# Substitutions in a minibinder against a penicillinase repressor

The target was the penicillinase repressor from Planctomycetia.

Target sequence: MGNQPGLSDAERDVLRVLWDGGPGTVREVRERLGGRGRAWAYTTVATLLQRLHAKGYAVPDATAVPHVYRAGVSREELLDRRLKDAAEELCDGRAAPLVLALVQGNKFSPEELARLRRMLAEAAERESEKKGRDGGKAPSA

Starting binder sequence: MTQEEFDQAENDYDAGMDKANDKIRAALIAKYGPDKAEELMLKVAEIDLKDYEATMAALRKLL

Here is the predicted structure of the unmutated complex.
Amino acid sequence: MGNQPGLSDAERDVLRVLWDGGPGTVREVRERLGGRGRAWAYTTVATLLQRLHAKGYAVPDATAVPHVYRAGVSREELLDRRLKDAAEELCDGRAAPLVLALVQGNKFSPEELARLRRMLAEAAERESEKKGRDGGKAPSA
Amino acid sequence: MTQEEFDQAENDYDAGMDKANDKIRAALIAKYGPDKAEELMLKVAEIDLKDYEATMAALRKLL
Repeated sequence: MGNQPGLSDAERDVLRVLWDGGPGTVREVRERLGGRGRAWAYTTVATLLQRLHAKGYAVPDATAVPHVYRAGVSREELLDRRLKDAAEELCDGRAAPLVLALVQGNKFSPEELARLRRMLAEAAERESEKKGRDGGKAPSA
Repeated sequence: MTQEEFDQAENDYDAGMDKANDKIRAALIAKYGPDKAEELMLKVAEIDLKDYEATMAALRKLL
């Protein structure tokens, strides 16, 4: 397994608090969690932050007293990692099957589909100009 | 054990830890005040981390 460790529901909520509110002490993170309807004890939040640190998702400033934690991975970075992991696990590292699945699932607005179609047409034209018409490999099925 | 069962066990572990530590923290506040209790609970959190790692390693053997 080369994948990032998974996150519990509680760990994910803590990470989201760090993304949305920025760095925080255990007390500050606990207060933000409470504002989201998650009433965890102080010690539980402290442990969850230490677990996130061990997993690579949070970084403490141990020179501060009390310790201040910040997200070690941005929301965008985690999304990118999750998409790459899905491609490797399910699609042999290829992004195209993921894009096709999203299109088939109606995950795009009509405007987004039009934009995607244009982008694909431009990419196909660049590929044709670059190599000339490649002989297609018909599957022997 | 399925991944869904593992995930639920991990969430149950978190809930159980929360209840136990809530009681420990309340006792420490009553005896030492909130600032010292907070300091001592950081040491409890270090112990909890080791316990969590051992527990999850054991559960992963059942996947």

All structures and binding effects described here came from computed models of the complex, and none was measured.

## 1. E38I

In the computational screen, E38I was predicted to weaken binding. In the parent, here the starting design, E38 on the binder's second helix formed a salt bridge with target R27 and both hydrogen-bonded to and lay against target Y42. The mutant could not be placed reliably on the target. Isoleucine, nonpolar and branched close to the backbone, may have lacked the reach to engage either neighbour. E38 was retained.

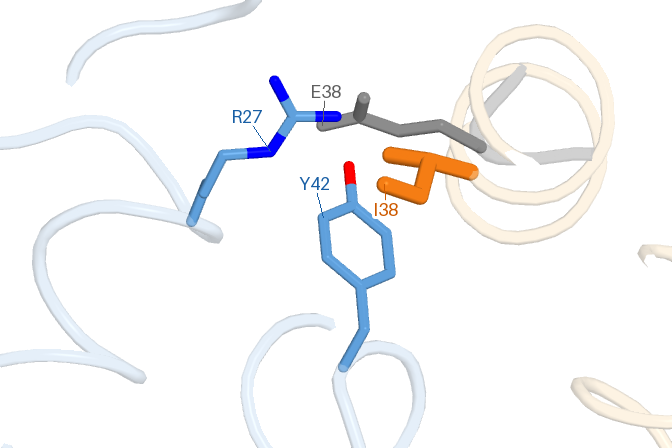
E38I laid onto the parent's pose, with the old side chain in gray, the new one in orange, and target R27 and Y42 in blue. Throughout, dashed lines are the polar contacts of just the one model drawn; the text goes by what most predictions agree on, which may be fewer bonds.

## 2. A45Y

With A45Y, the binder was expected to bind the target less readily. A45, on the second helix, only grazed target T43, A46, T47 and Q50. The mutant gave no dependable model of the complex, but a methyl group already so close to the target probably left too little room for an aromatic ring. The parent was unchanged.

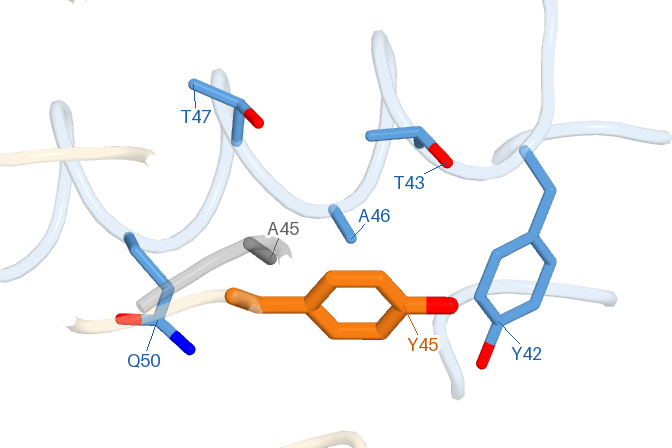
A45Y with target Y42, T43, A46, T47 and Q50.

## 3. D22K

Relative to the parent, D22K improved predicted binding. D22, on the first helix, had scarcely reached target A41. The longer lysine hydrogen-bonded to the backbone of target A39 and rested against W40 in the same loop. Lysine can donate a hydrogen bond to a backbone carbonyl and lay its methylene groups against a ring, which plausibly outweighed the accompanying loss of contact between binder E38 and target Y42. This mutant became the parent.

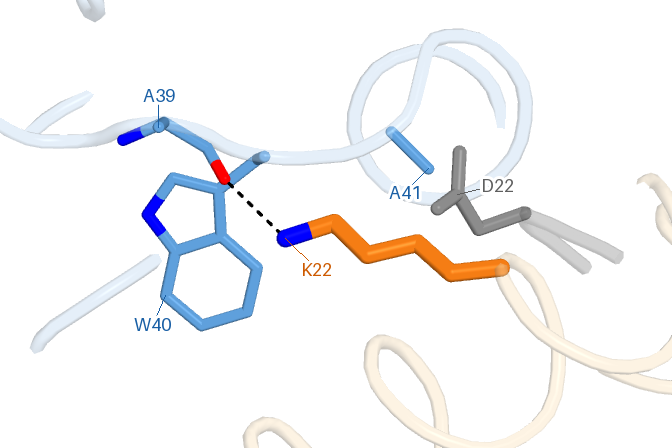
D22K with target A39, W40 and A41.

## 4. E10K

In the modelled complex, E10K was a strongly affinity-reducing substitution. E10, on the first helix, lay against target S8 and formed a salt bridge with target K55, although it also sat near the like charge of target E11. No reliable arrangement emerged for the mutant. Any benefit of a positive charge near E11 was presumably smaller than the cost of losing the pairing with K55. The parent kept E10.

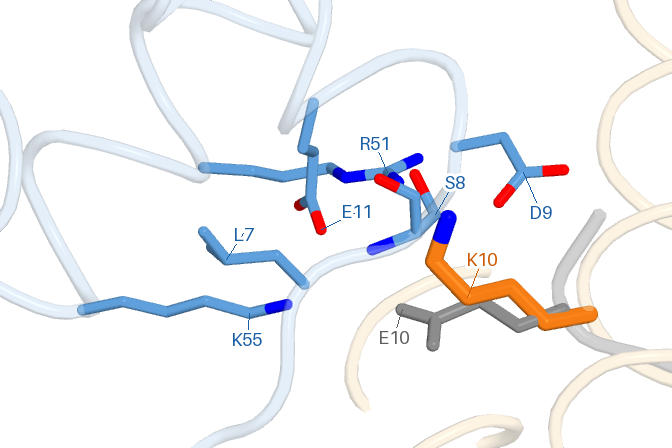
E10K laid onto the parent's pose, with target S8, E11, R51 and K55 among the residues drawn.

## 5. D14H

The D14H mutant was predicted to bind far worse and was set aside. From the first helix, D14 hydrogen-bonded to target S8, contacted target A10 and W40, and formed a salt bridge with target R51. The mutant's position on the target was uncertain. Histidine is larger and mostly uncharged, so it probably could not stand in for a compact carboxylate between serine and arginine.

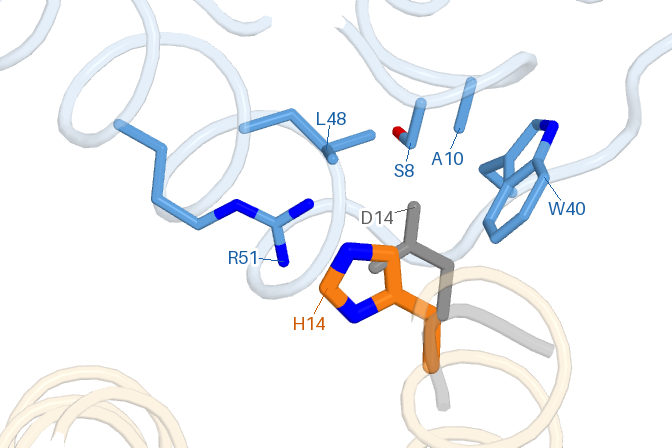
D14H superimposed on the parent's pose, with target S8, A10, W40, L48 and R51.

## 6. N21A

N21A was predicted to weaken binding greatly. In the parent, N21 on the first helix only brushed target T43 and T44, and the mutant yielded no trustworthy complex for comparison. Such light contacts did not explain so large a loss, although an amide may suit the threonine hydroxyls better than a methyl group does. N21 stayed.

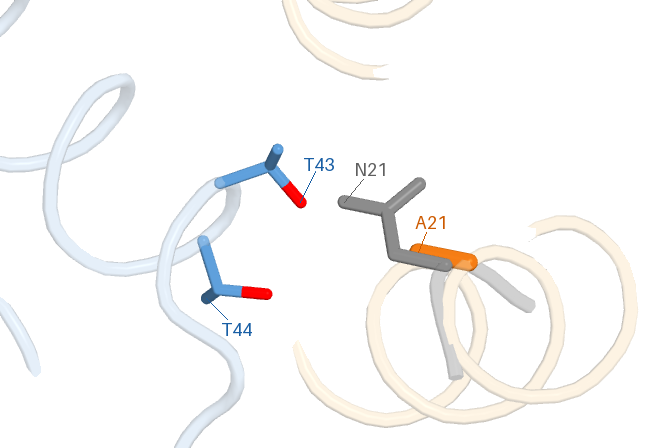
N21A laid onto the parent's pose beside target T43 and T44.

## 7. E10Q

Carrying E10Q, the binder was expected to bind much less readily. Glutamine preserves the approximate size of the glutamate that lay against target S8, but cannot form its salt bridge with target K55. The mutant found no well-defined placement, even with the like charge near target E11 removed. This suggested that the negative charge itself mattered at binder position 10, and E10 was kept.

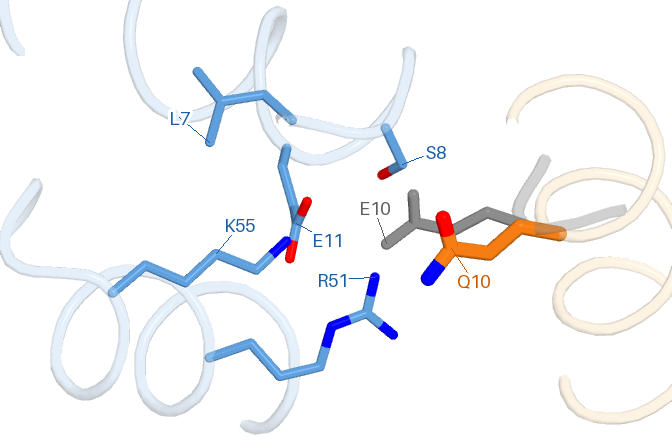
E10Q overlaid on the parent's pose, with target L7, S8, E11, R51 and K55.

## 8. E10G

With E10G, computed binding deteriorated sharply relative to the parent. Glycine removed the side chain that had met target S8 and K55, and no credible bound structure resulted. It may also have loosened the first helix, but the simplest reading of lysine, glutamine and glycine together was that each lacked the carboxylate. The substitution was not carried forward.

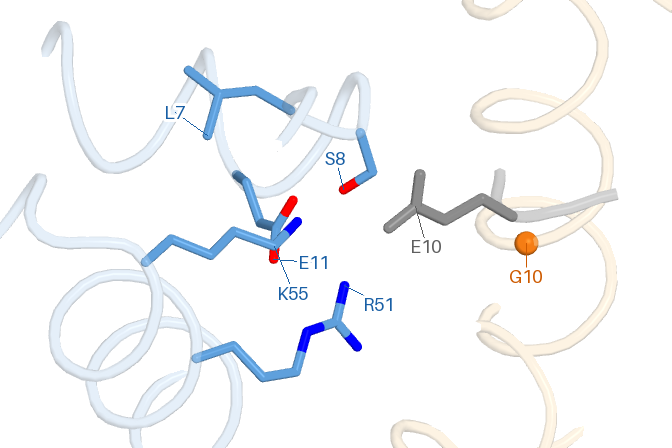
E10G laid onto the parent's pose, with target L7, S8, E11, R51 and K55.

## 9. M17H

M17H was modelled as a substitution that greatly reduced affinity. M17, on the first helix, lay across target T44 and T47, where a flexible nonpolar chain can mould itself to threonine methyl groups. The histidine's contacts could not be established, but its rigid, polar ring was probably a poor match for that surface. M17 was retained.

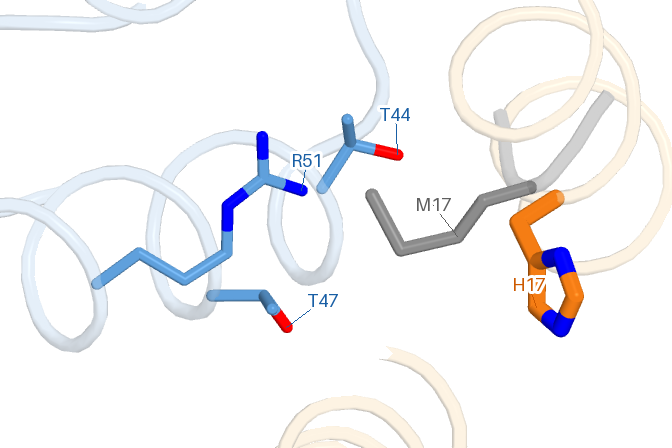
M17H with target T44, T47 and R51.

## 10. D18L

The D18L mutant bound far worse in the predictions. D18, on the first helix, nestled against target W40 and T44 while hydrogen-bonding to T44 and to the backbone of target A41. Leucine has a similar branched outline, but its side chain cannot accept hydrogen bonds. The mutant had no settled binding geometry, plausibly because these polar groups on the target lost their partner. The parent stood.

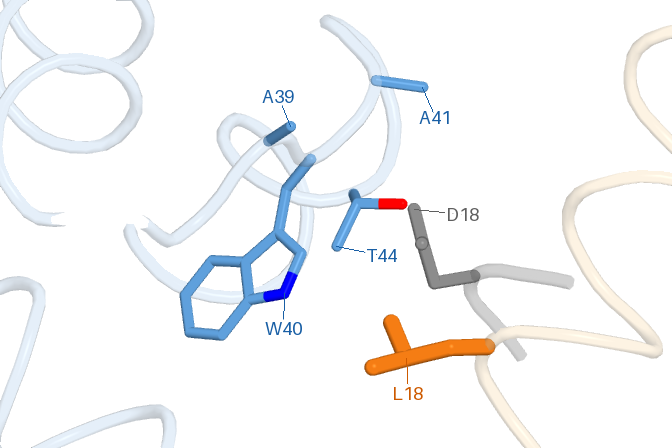
D18L with target A39, W40, A41 and T44.

## 11. D14L

In the screen, D14L was predicted to weaken binding severely. Leucine might have touched target A10 and W40 as aspartate had, but it could supply neither the hydrogen bond to target S8 nor the salt bridge with target R51. As with histidine, the complex was not modelled with confidence, and both results pointed to a need for the carboxylate. D14 remained.

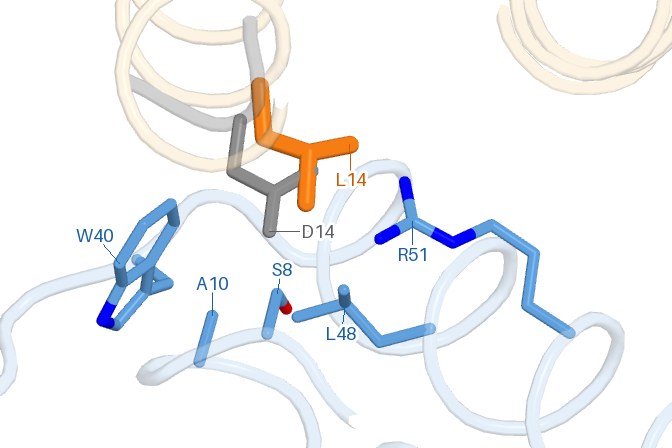
D14L superimposed on the parent's pose, with target S8, A10, W40, L48 and R51.

## 12. N21Y

With N21Y, the binder was expected to engage the target far less readily. A large ring replaced the amide that had skimmed target T43 and T44, and the mutant's placement was unresolved. Since alanine had also fared badly, the position appeared to prefer a modest polar side chain, though the parent's faint contacts left the reason open. N21 was again kept.

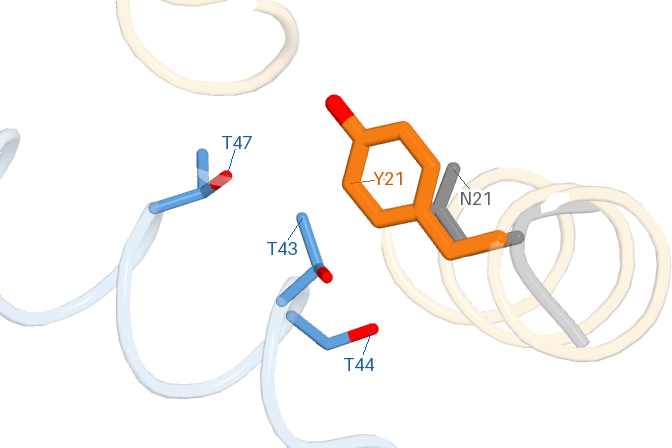
N21Y with target T43, T44 and T47.

## 13. Y52W

Compared with the parent, Y52W caused a steep deterioration in predicted binding. Y52, on the second helix, leaned on target R51 and hydrogen-bonded to target K55. No firm model of the mutant complex was obtained. Tryptophan is also aromatic, but it is bulkier and lacks the phenolic hydroxyl, and either difference could have been responsible. Y52 stayed in place.

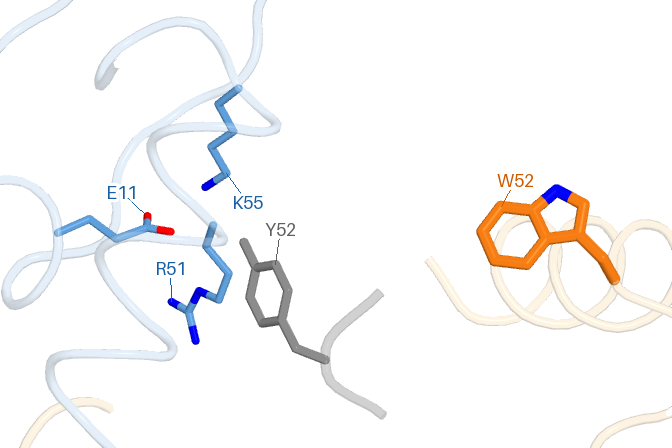
Y52W overlaid on the parent's pose, with target E11, R51 and K55.

## 14. R25D

In the modelled complex, R25D was a strongly affinity-enhancing substitution. R25, on the first helix, had made no consistent contact with the target. The aspartate hydrogen-bonded to the backbone of target Y42 and T43 and to the T43 side chain. These residues begin a target helix, where free backbone NH groups and a partial positive charge would be expected to welcome a carboxylate and disfavor arginine.

Contacts on the binder's second helix changed too, and may have contributed. E38 regained a salt bridge with target R27 and contact with target Y42, while binder M41 shifted from target T43 to Y42. The mutant, now D22K+R25D, became the parent.

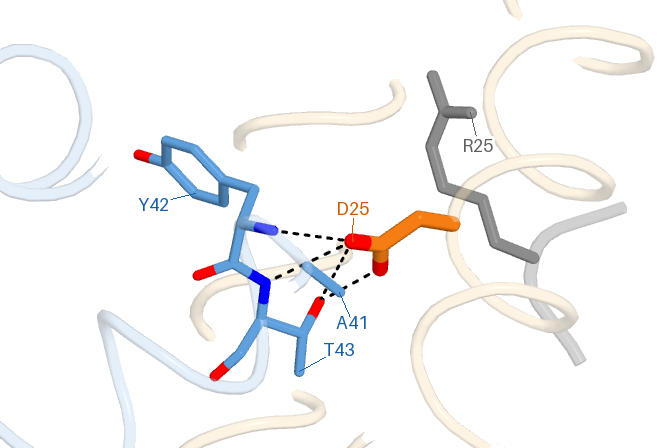
R25D with target A41, Y42 and T43.

## 15. E38Y

The E38Y mutant was predicted to bind about as well as the parent. Tyrosine gave up the salt bridge with target R27 but still lay against target Y42, so the charge pair seemed dispensable when a long side chain maintained that contact. Isoleucine had been tested in an earlier parent, so its different outcome could reflect the background as well as its shape. E38 was retained.

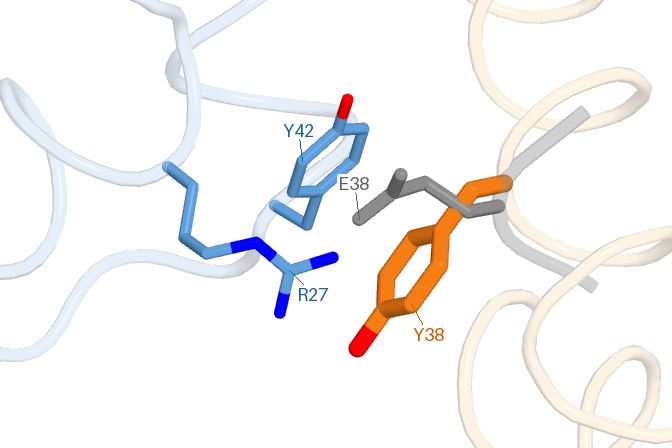
E38Y with target R27 and Y42.

## 16. D18N

D18N was predicted to leave binding essentially unchanged. Asparagine preserved the contacts with target W40 and T44 and the hydrogen bonds to T44 and the A41 backbone. Elsewhere, binder K22 lost contact with target A41 and binder D48 lost a hydrogen bond to target T47, at no evident net cost. Set beside D18L in the previous parent, this suggested that position 18 depended on hydrogen bonding more than on charge. The parent kept D18.

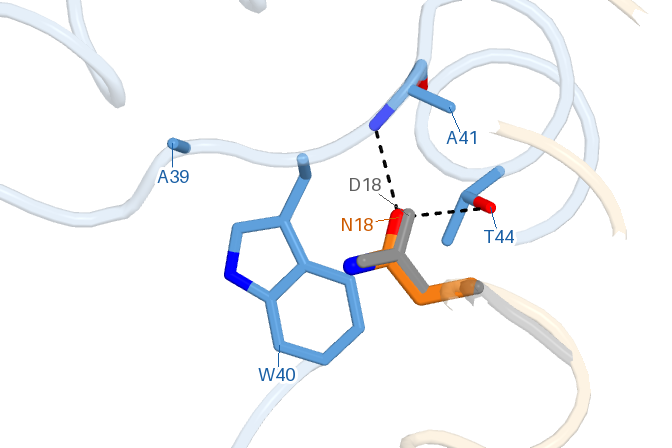
D18N with target A39, W40, A41 and T44.

## 17. L42V

With L42V, the binder was expected to bind much as before. L42, on the second helix, had rested against target Y42, whereas the shorter valine made only glancing contact with target Q50. The leucine's contact therefore appeared to contribute little, perhaps because binder E38 and M41 also met that tyrosine. The substitution was not adopted.

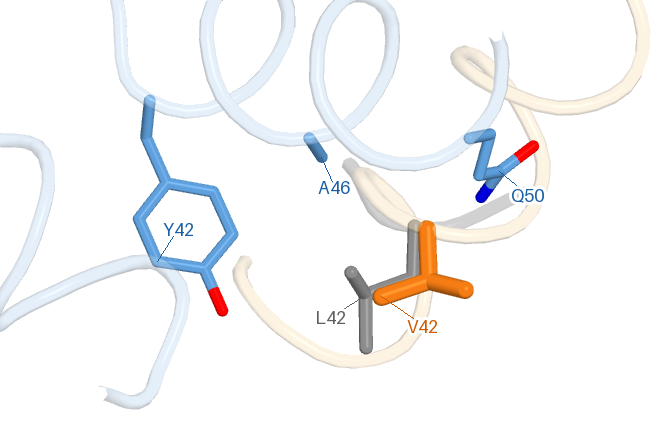
Binder L42V with target Y42, A46 and Q50.

## The resulting design and the target's preferences

The best design in the series was D22K+R25D, which had a confidently modelled interface and was predicted to bind far better than the starting design.

Final binder sequence: MTQEEFDQAENDYDAGMDKANKKIDAALIAKYGPDKAEELMLKVAEIDLKDYEATMAALRKLL

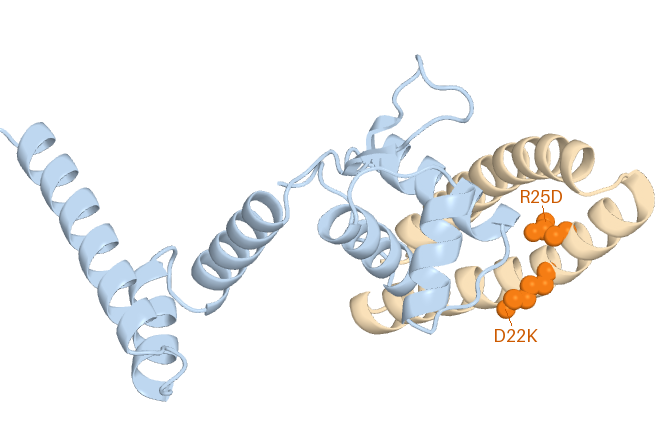
The whole final complex, with the target in pale blue, the binder in pale orange and the side chains introduced by D22K+R25D as orange spheres.

The predictions favored a largely polar first helix on the binder, matched closely to the target's charges and exposed backbone. Acidic side chains were preferred at binder E10, facing target K55, at binder D14, between target S8 and R51, and at binder D25, where the target helix begins with Y42 and T43. Lysine was preferred to aspartate at binder position 22, where it reached the target loop at A39. Between these sites, the models favored a short hydrogen-bond acceptor at binder position 18, either aspartate or asparagine, with flexible M17 and small, polar N21 against the target's threonines.

On the binder's second helix, the predictions favored a small residue at position 45 and tyrosine at position 52, beside target R51 and K55. Binder positions 38 and 42 were more permissive in the final design, accepting tyrosine and valine respectively without predicted gain. The binder substitutions that the models disfavored were removal of the negative charge at 10 or 14, histidine at 17, leucine at 18, alanine or tyrosine at 21, added bulk at 45 or 52 and, in the starting design, isoleucine at 38.